Redesigning an antibody Fv against an AsnC/Lrp ligand-binding domain protein

The target was a protein from Candidatus Hadarchaeia containing the ligand-binding domain of an AsnC/Lrp transcription regulator. The sequence used may represent just one domain.

Target sequence: MPVAFVLIDADVGKIREILSQLRRTEGVVEAYTVAGPHDIVAKLQADRFEKVAEAVTKKIQLVDGVKNTLTLFAFE

Its binding site combined a helix, the loop leading into it, neighbouring strands and both chain ends. The binder was an antibody Fv.

Starting design: VH: EVQLVQSGAEVKKPGASVKVSCKASGYTFTDFLIHWVRQAPGQGLEWIGGIFTFQGLAVYRRKFQGRVTMTADTSTSTVYMELSSLRSEDTAVYYCARAGSDSEFDVWGQGTLVTVSS VL: DVQVTQSPSSLSASVGDRVTITCRSSQSITSSNGNNYLSWYLHKPGKAPQLLIYETSKRASGVPDRFSGSGSGTDFTLTISSLQPEDFATYYCMQDYGISLTFGQGTKVEIK

The two are predicted to dock like this:
Amino acid sequence: MPVAFVLIDADVGKIREILSQLRRTEGVVEAYTVAGPHDIVAKLQADRFEKVAEAVTKKIQLVDGVKNTLTLFAFE
Amino acid sequence: EVQLVQSGAEVKKPGASVKVSCKASGYTFTDFLIHWVRQAPGQGLEWIGGIFTFQGLAVYRRKFQGRVTMTADTSTSTVYMELSSLRSEDTAVYYCARAGSDSEFDVWGQGTLVTVSS
Amino acid sequence: DVQVTQSPSSLSASVGDRVTITCRSSQSITSSNGNNYLSWYLHKPGKAPQLLIYETSKRASGVPDRFSGSGSGTDFTLTISSLQPEDFATYYCMQDYGISLTFGQGTKVEIK
């Protein structure tokens, strides 16, 4: 089953709202605030890589307060 | 009209590299993956890999890992596939194909013949 | 990796015949959501492959209804209810579930 990790940069003060939205988003199986150069990491899982890609471009990227995303495809 | 238009035929010697282009038009380039599939003479279709054009991230069939590189240029809506260390068995027609979340390979390029001969 | 094997490798048929091609995967390709990502393509020499069926049984846009697909798990079938002159081609199944995509070896449908 295709898996990706999405690193998310968030607007100031938006992290909790983004997390709440991500946890209700189809394909997002886990989401965490993280320390380091990014604010949130989300684990995505779907039946096909194309559905993972759709979740990034049409769902996560459009959440209010999301500034930028970086996707890491997981192979194993 | 949705189209994928590939670069022209190539003749290469063993050990060289080839770079095939696939220019997309008629749709939002970053909403779809582009896959590469080849067919050697007398053989069936073989998947090589695919690229998530939004962020330029590629997945390769294990057999090609280390010899293939896929890149995307969003400013020109073009995907490139580079295959290195060519061998005679790499002689094939190479296709690019679009894939969306709700469909399989619904749009294909016209194919690019790559011939590897000494 | 998941392998898919087509049967038969070739067949001879006449216009108007009912044609059935099978595709068997080495393991179940049913997703946790119950979906089977098995597609069928038509390929003629000198032309790009053409998508016929996706998700086991869904016809692609513009594909005639004489083409139908069925199956689940490991066993899948493409049926052409009444073969037409333009249907003489090589047919491929493809699995698109998980990390890798794999094609069957192909089934050549020839005029009798």

Numbering ran sequentially along each chain, without an antibody numbering scheme. All structures and binding outcomes were computed, and none was measured in the lab.

At the start, heavy-chain CDR-H2 lay across target Phe49, Val56, Thr71 and Phe73, while CDR-H3 met the charged target residues Arg48, Lys51 and Glu54. The light chain reached target Asp47, Arg48 and Phe75. Each round was built on and compared with the baseline, the best design so far.

Round 1. Predicted affinity after changing light-chain tyrosine 97 to leucine stood above that of the starting design. The tyrosine had rested against target Asp47, which leucine only grazed, and heavy-chain Val59 lost contact with target Phe73. These losses did not explain the gain. The change entered the baseline.

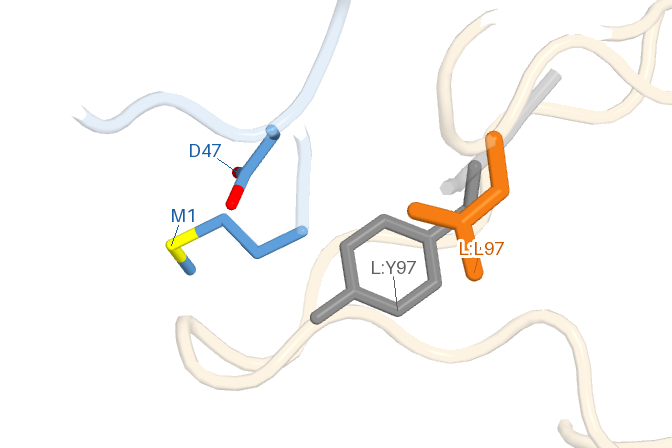
Light-chain tyrosine 97 (gray) to leucine (orange), with target Met1 and Asp47 in blue. Dashes in these pictures mark polar contacts in a single prediction; the text follows the consensus of the predictions, so the two can differ.

Round 2. Per the model, changing light-chain tyrosine 37 to aspartate moved binding neither clearly up nor down. Contact with target Arg48 remained, but a hydrogen bond to target Asp47 gave way to two neighbouring negative charges. Heavy-chain Asp102 also lost its salt bridge to target Lys51. Why this cost so little was unclear, and tyrosine was retained.

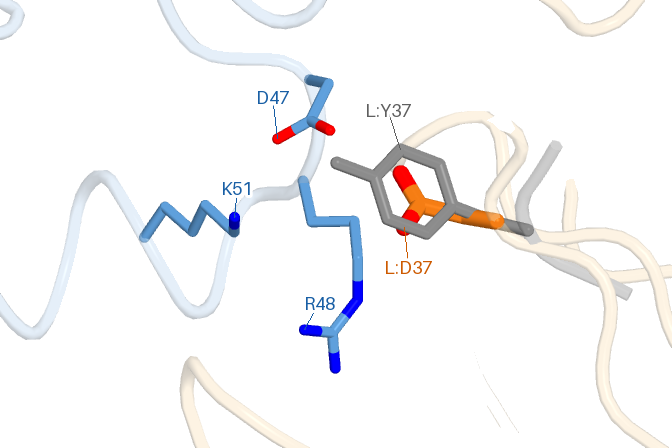
Light-chain tyrosine 37 to aspartate, with target Asp47, Arg48 and Lys51.

Round 3. When it came to heavy-chain leucine 57 to isoleucine, modelled binding stayed about where it was. Leucine had touched target Thr71 and Phe73, whereas its isomer kept only Phe73. The threonine contact therefore seemed dispensable here. The baseline was unchanged.

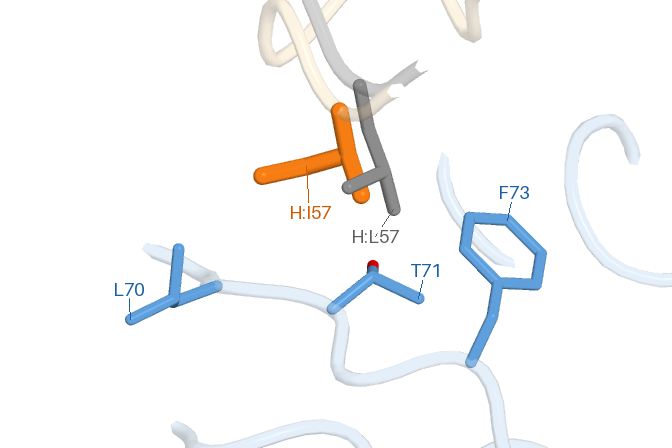
Heavy-chain leucine 57 to isoleucine, with target Leu70, Thr71 and Phe73.

Round 4. Changing light-chain glycine 98 to tryptophan yielded a predicted looser binder. This CDR-L3 glycine had made a backbone-to-backbone hydrogen bond with target Asp47. Tryptophan lost it and merely brushed target Met1, suggesting that its bulk kept the two backbones apart. The change was dropped.

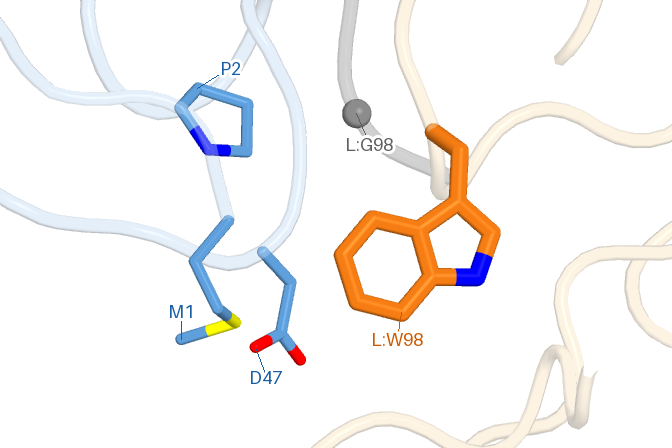
Light-chain glycine 98 to tryptophan, with target Met1, Pro2 and Asp47.

Round 5. Following the change of heavy-chain threonine 30 to valine, computed binding was essentially unaltered. Both residues made only glancing contact with target Thr57, so replacing a hydroxyl with a methyl at this edge of CDR-H1 probably had little to act on. Threonine stayed.

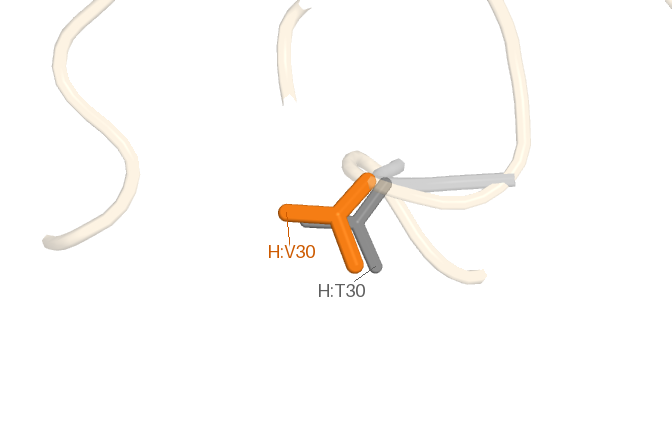
Heavy-chain threonine 30 to valine, with no target residue near enough to draw.

Round 6. Given heavy-chain glutamate 104 to aspartate and light-chain aspartate 96 to serine, the Fv was expected to bind better. The shorter heavy-chain acid kept the salt bridge to target Arg48. On the light chain, serine replaced a second salt bridge to that arginine with a hydrogen bond and removed a negative charge near target Glu50. Relief of that repulsion was a plausible cause, but neither change was tried alone. Both were carried forward.

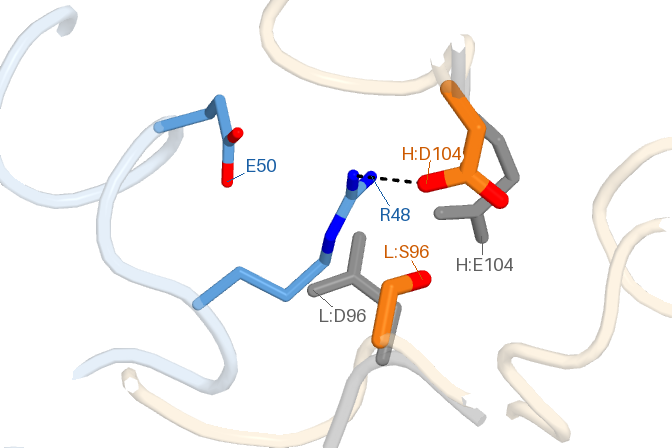
Light-chain aspartate 96 to serine and heavy-chain glutamate 104 to aspartate, with target Arg48 and Glu50.

Round 7. Predicted affinity after changing heavy-chain isoleucine 51 to valine stood roughly level with the baseline. Isoleucine had scarcely reached target Phe49, and the smaller valine made no consistent target contact. There was apparently little to lose, and the baseline stood.

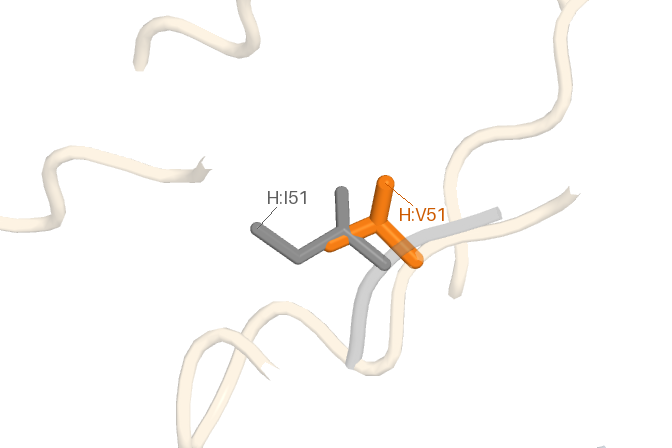
Heavy-chain isoleucine 51 to valine, with no target residue close enough to show.

Round 8. Per the model, changing light-chain isoleucine 99 to leucine did not appreciably move binding. Leucine kept the contacts with target Pro2, Phe73 and Phe75 and added Phe49. Rearranging an aliphatic side chain of the same size seemed to make little difference to this hydrophobic patch. The change was not adopted.

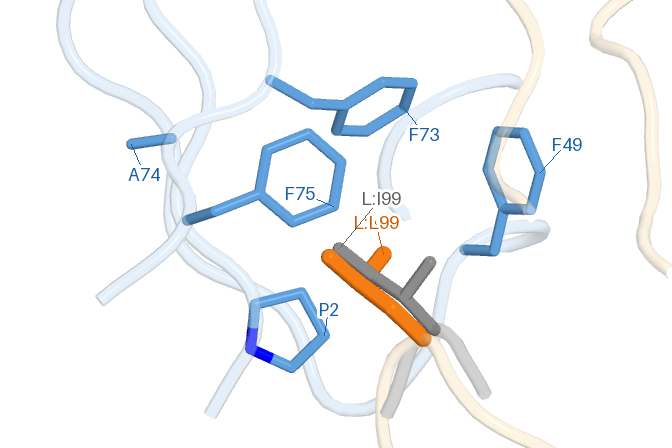
Light-chain isoleucine 99 to leucine, with target Pro2, Phe49, Phe73 and Phe75.

Round 9. As for heavy-chain serine 101 to lysine, predicted binding got worse. The backbone hydrogen bond to target Arg48 survived, and the hydrogen bond to target Glu54 became a salt bridge, while packing shifted from target Lys51 to Glu50. Desolvating and ordering a long positive side chain near two positive target residues may have cost more than the bridge returned. Serine was kept.

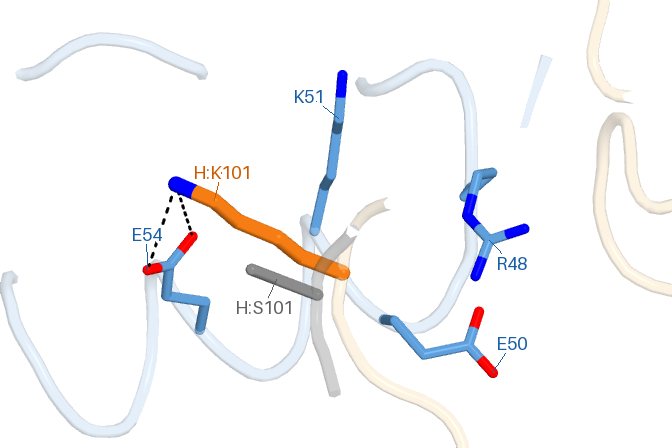
Heavy-chain serine 101 to lysine, with target Arg48, Glu50, Lys51 and Glu54.

Round 10. Light-chain isoleucine 99 to tyrosine, applied to the baseline, yielded a far tighter binder in the prediction. Tyrosine retained target Pro2, Phe73 and Phe75, reached Phe49 and Val52, and hydrogen-bonded to the backbone of target Val3. Heavy-chain Phe52 also regained a contact with target Phe73 lost in round 6. The tyrosine ring probably filled the hydrophobic patch more fully, with its hydroxyl providing a polar anchor. This became the baseline.

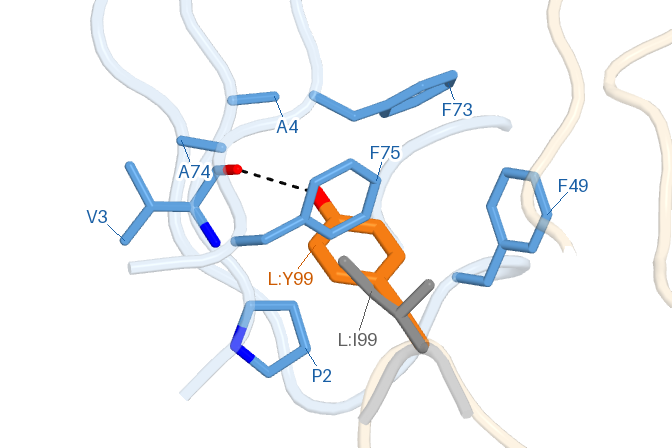
Light-chain isoleucine 99 to tyrosine, with target Pro2, Val3, Phe49, Phe73 and Phe75.

Round 11. Following the change of light-chain glycine 98 to proline, modelled binding was sharply reduced. Glycine had by now formed backbone-to-backbone hydrogen bonds with both target Asp47 and Phe49. Proline lost both and leaned on target Pro2 instead. Having no amide hydrogen and little flexibility, it probably could not support that pairing. Glycine remained.

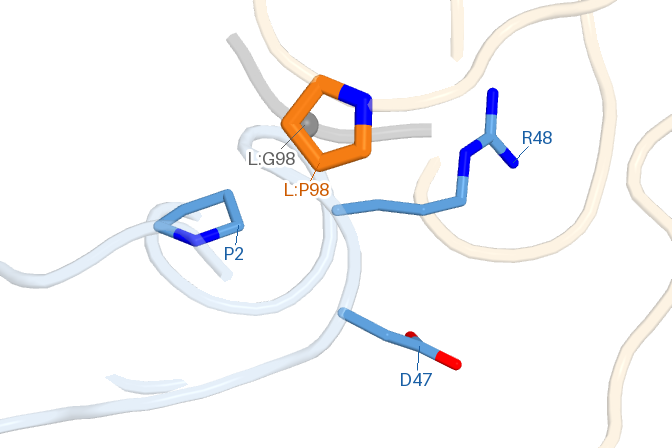
Light-chain glycine 98 to proline, with target Pro2, Asp47 and Arg48.

Round 12. Given heavy-chain phenylalanine 52 to glycine and light-chain tyrosine 99 to phenylalanine, the Fv was expected to bind far worse. The heavy-chain ring had covered target Phe49, Ala53, Val56, Thr57 and Phe73, whereas glycine hardly reached Phe49. Light-chain Phe99 still packed extensively but lacked the hydrogen bond to target Val3. Either the missing ring or the missing hydroxyl could have contributed, and the pair was discarded.

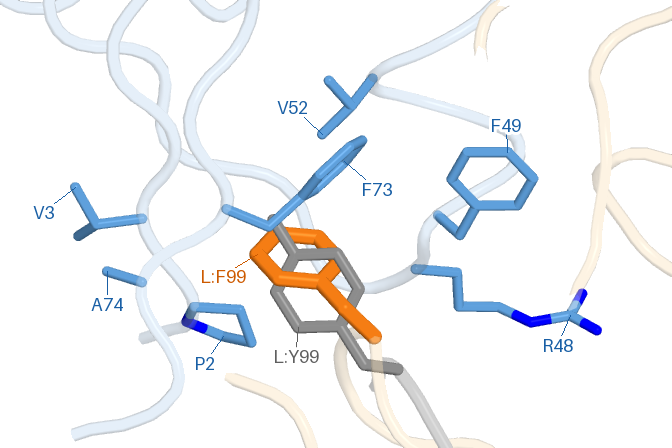
Light-chain tyrosine 99 to phenylalanine, with target Pro2, Val3, Phe49, Val52 and Phe73.

Round 13. Computed affinity after changing heavy-chain phenylalanine 54 to tyrosine stood about level with the baseline. Both rings lay against target Val56, Thr57 and Gln61, and tyrosine added a hydrogen bond to Gln61. That bond may simply have replaced one to water. The change was not kept.

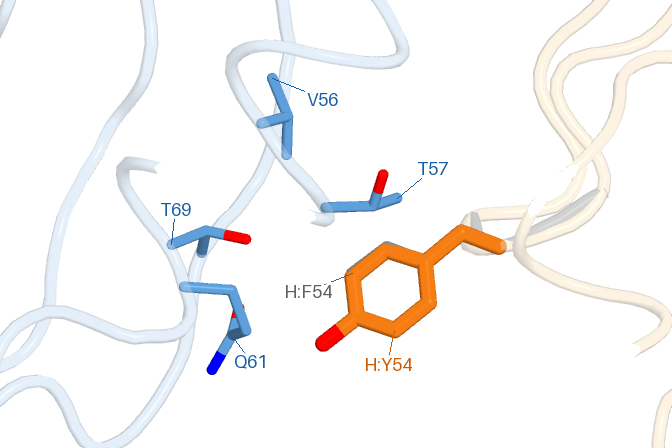
Heavy-chain phenylalanine 54 to tyrosine, with target Val56, Thr57, Gln61 and Thr69.

Round 14. With heavy-chain phenylalanine 52 to tyrosine and light-chain asparagine 33 to arginine, modelled binding moved downward. The tyrosine hydrogen-bonded to target Thr57 instead of packing against it, and nearby heavy-chain Phe54 lost target Val56 and Thr57. Like the asparagine, the arginine only skimmed target Asp47, also brushing Glu26. The added hydroxyl may have disturbed CDR-H2 packing, though the two changes could not be separated. Neither was retained.

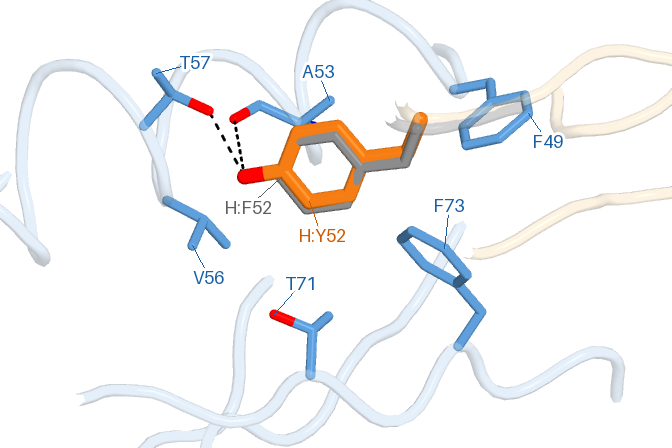
Heavy-chain phenylalanine 52 to tyrosine, with target Phe49, Ala53, Val56, Thr57 and Phe73.

Round 15. When it came to heavy-chain serine 103 to aspartate with light-chain tyrosine 99 to methionine, predicted binding got much worse. The heavy-chain position lost its backbone hydrogen bond to target Arg48. Methionine kept target Pro2, Phe49, Phe73 and Phe75 but gave up Val52 and the bond to Val3. This round alone could not apportion the loss, and the baseline held.

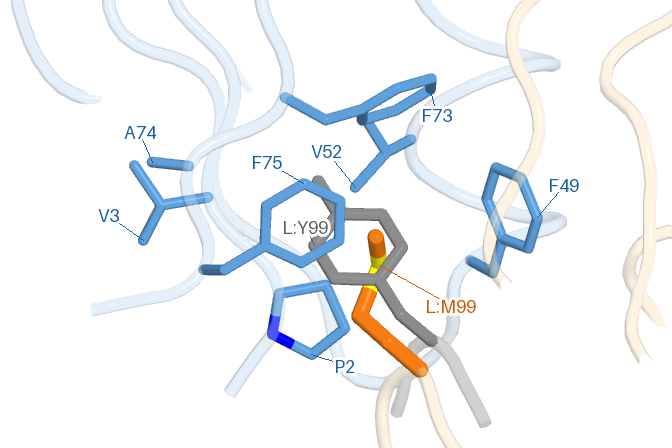
Light-chain tyrosine 99 to methionine, with target Pro2, Val3, Phe49, Val52 and Phe75.

Round 16. Light-chain tyrosine 99 to methionine, applied alone, yielded a predicted far looser binder. Methionine touched target Pro2, Phe49 and Phe73 but lost Val52, Phe75 and the hydrogen bond to Val3. A flexible hydrophobic chain apparently could not stand in for the ring and its hydroxyl. This change was enough for a large loss, leaving the effect of heavy-chain Asp103 in round 15 unresolved. Tyrosine stayed.

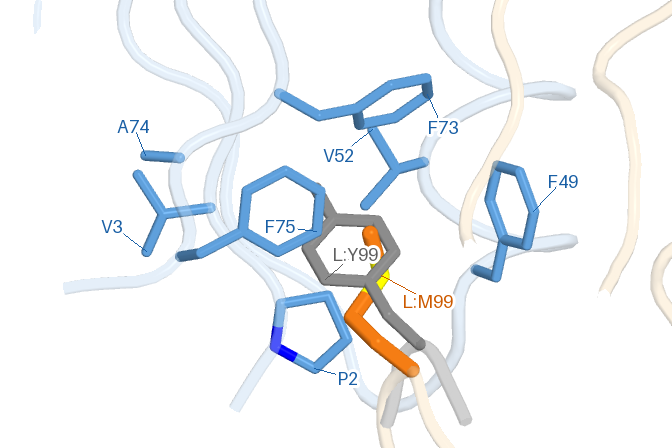
Light-chain tyrosine 99 to methionine, with target Pro2, Val3, Phe49, Val52, Phe73 and Phe75.

The best design was the one from round 10. It carried heavy-chain glutamate 104 to aspartate and three light-chain changes: aspartate 96 to serine, tyrosine 97 to leucine and isoleucine 99 to tyrosine. It was predicted to bind far better than the start, with a confidently modelled interface.

Final design: VH: EVQLVQSGAEVKKPGASVKVSCKASGYTFTDFLIHWVRQAPGQGLEWIGGIFTFQGLAVYRRKFQGRVTMTADTSTSTVYMELSSLRSEDTAVYYCARAGSDSDFDVWGQGTLVTVSS VL: DVQVTQSPSSLSASVGDRVTITCRSSQSITSSNGNNYLSWYLHKPGKAPQLLIYETSKRASGVPDRFSGSGSGTDFTLTISSLQPEDFATYYCMQSLGYSLTFGQGTKVEIK

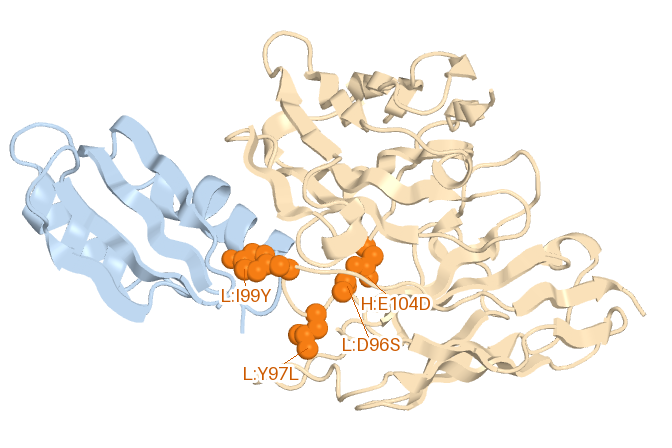
The final complex, with the target pale blue, the binder pale orange and side chains differing from the start as orange spheres.

Against this target, the predictions most clearly favored tyrosine at light-chain 99, with its ring among target Pro2, Phe49, Val52, Phe73 and Phe75 and a hydrogen bond to the Val3 backbone. Isoleucine, leucine and methionine all fell well short. Beside it, they favored glycine at light-chain 98, pairing with the target backbone at Asp47 and Phe49, and leucine over tyrosine at light-chain 97. Around target Arg48 and Glu50, they preferred the combination of a short acid at heavy-chain 104 and neutral serine at light-chain 96.

On the heavy chain, the favored design kept Phe52 against the target helix, although that residue was only ever changed alongside another. Heavy-chain 54 accepted either phenylalanine or tyrosine, and heavy-chain 57 either leucine or isoleucine. The predictions argued against tryptophan or proline at light-chain 98, lysine in place of the small serine at heavy-chain 101, and giving up light-chain Tyr99. An extra hydrogen bond or salt bridge was not sufficient in itself: the largest predicted gain came where a new bond arrived together with fuller hydrophobic packing.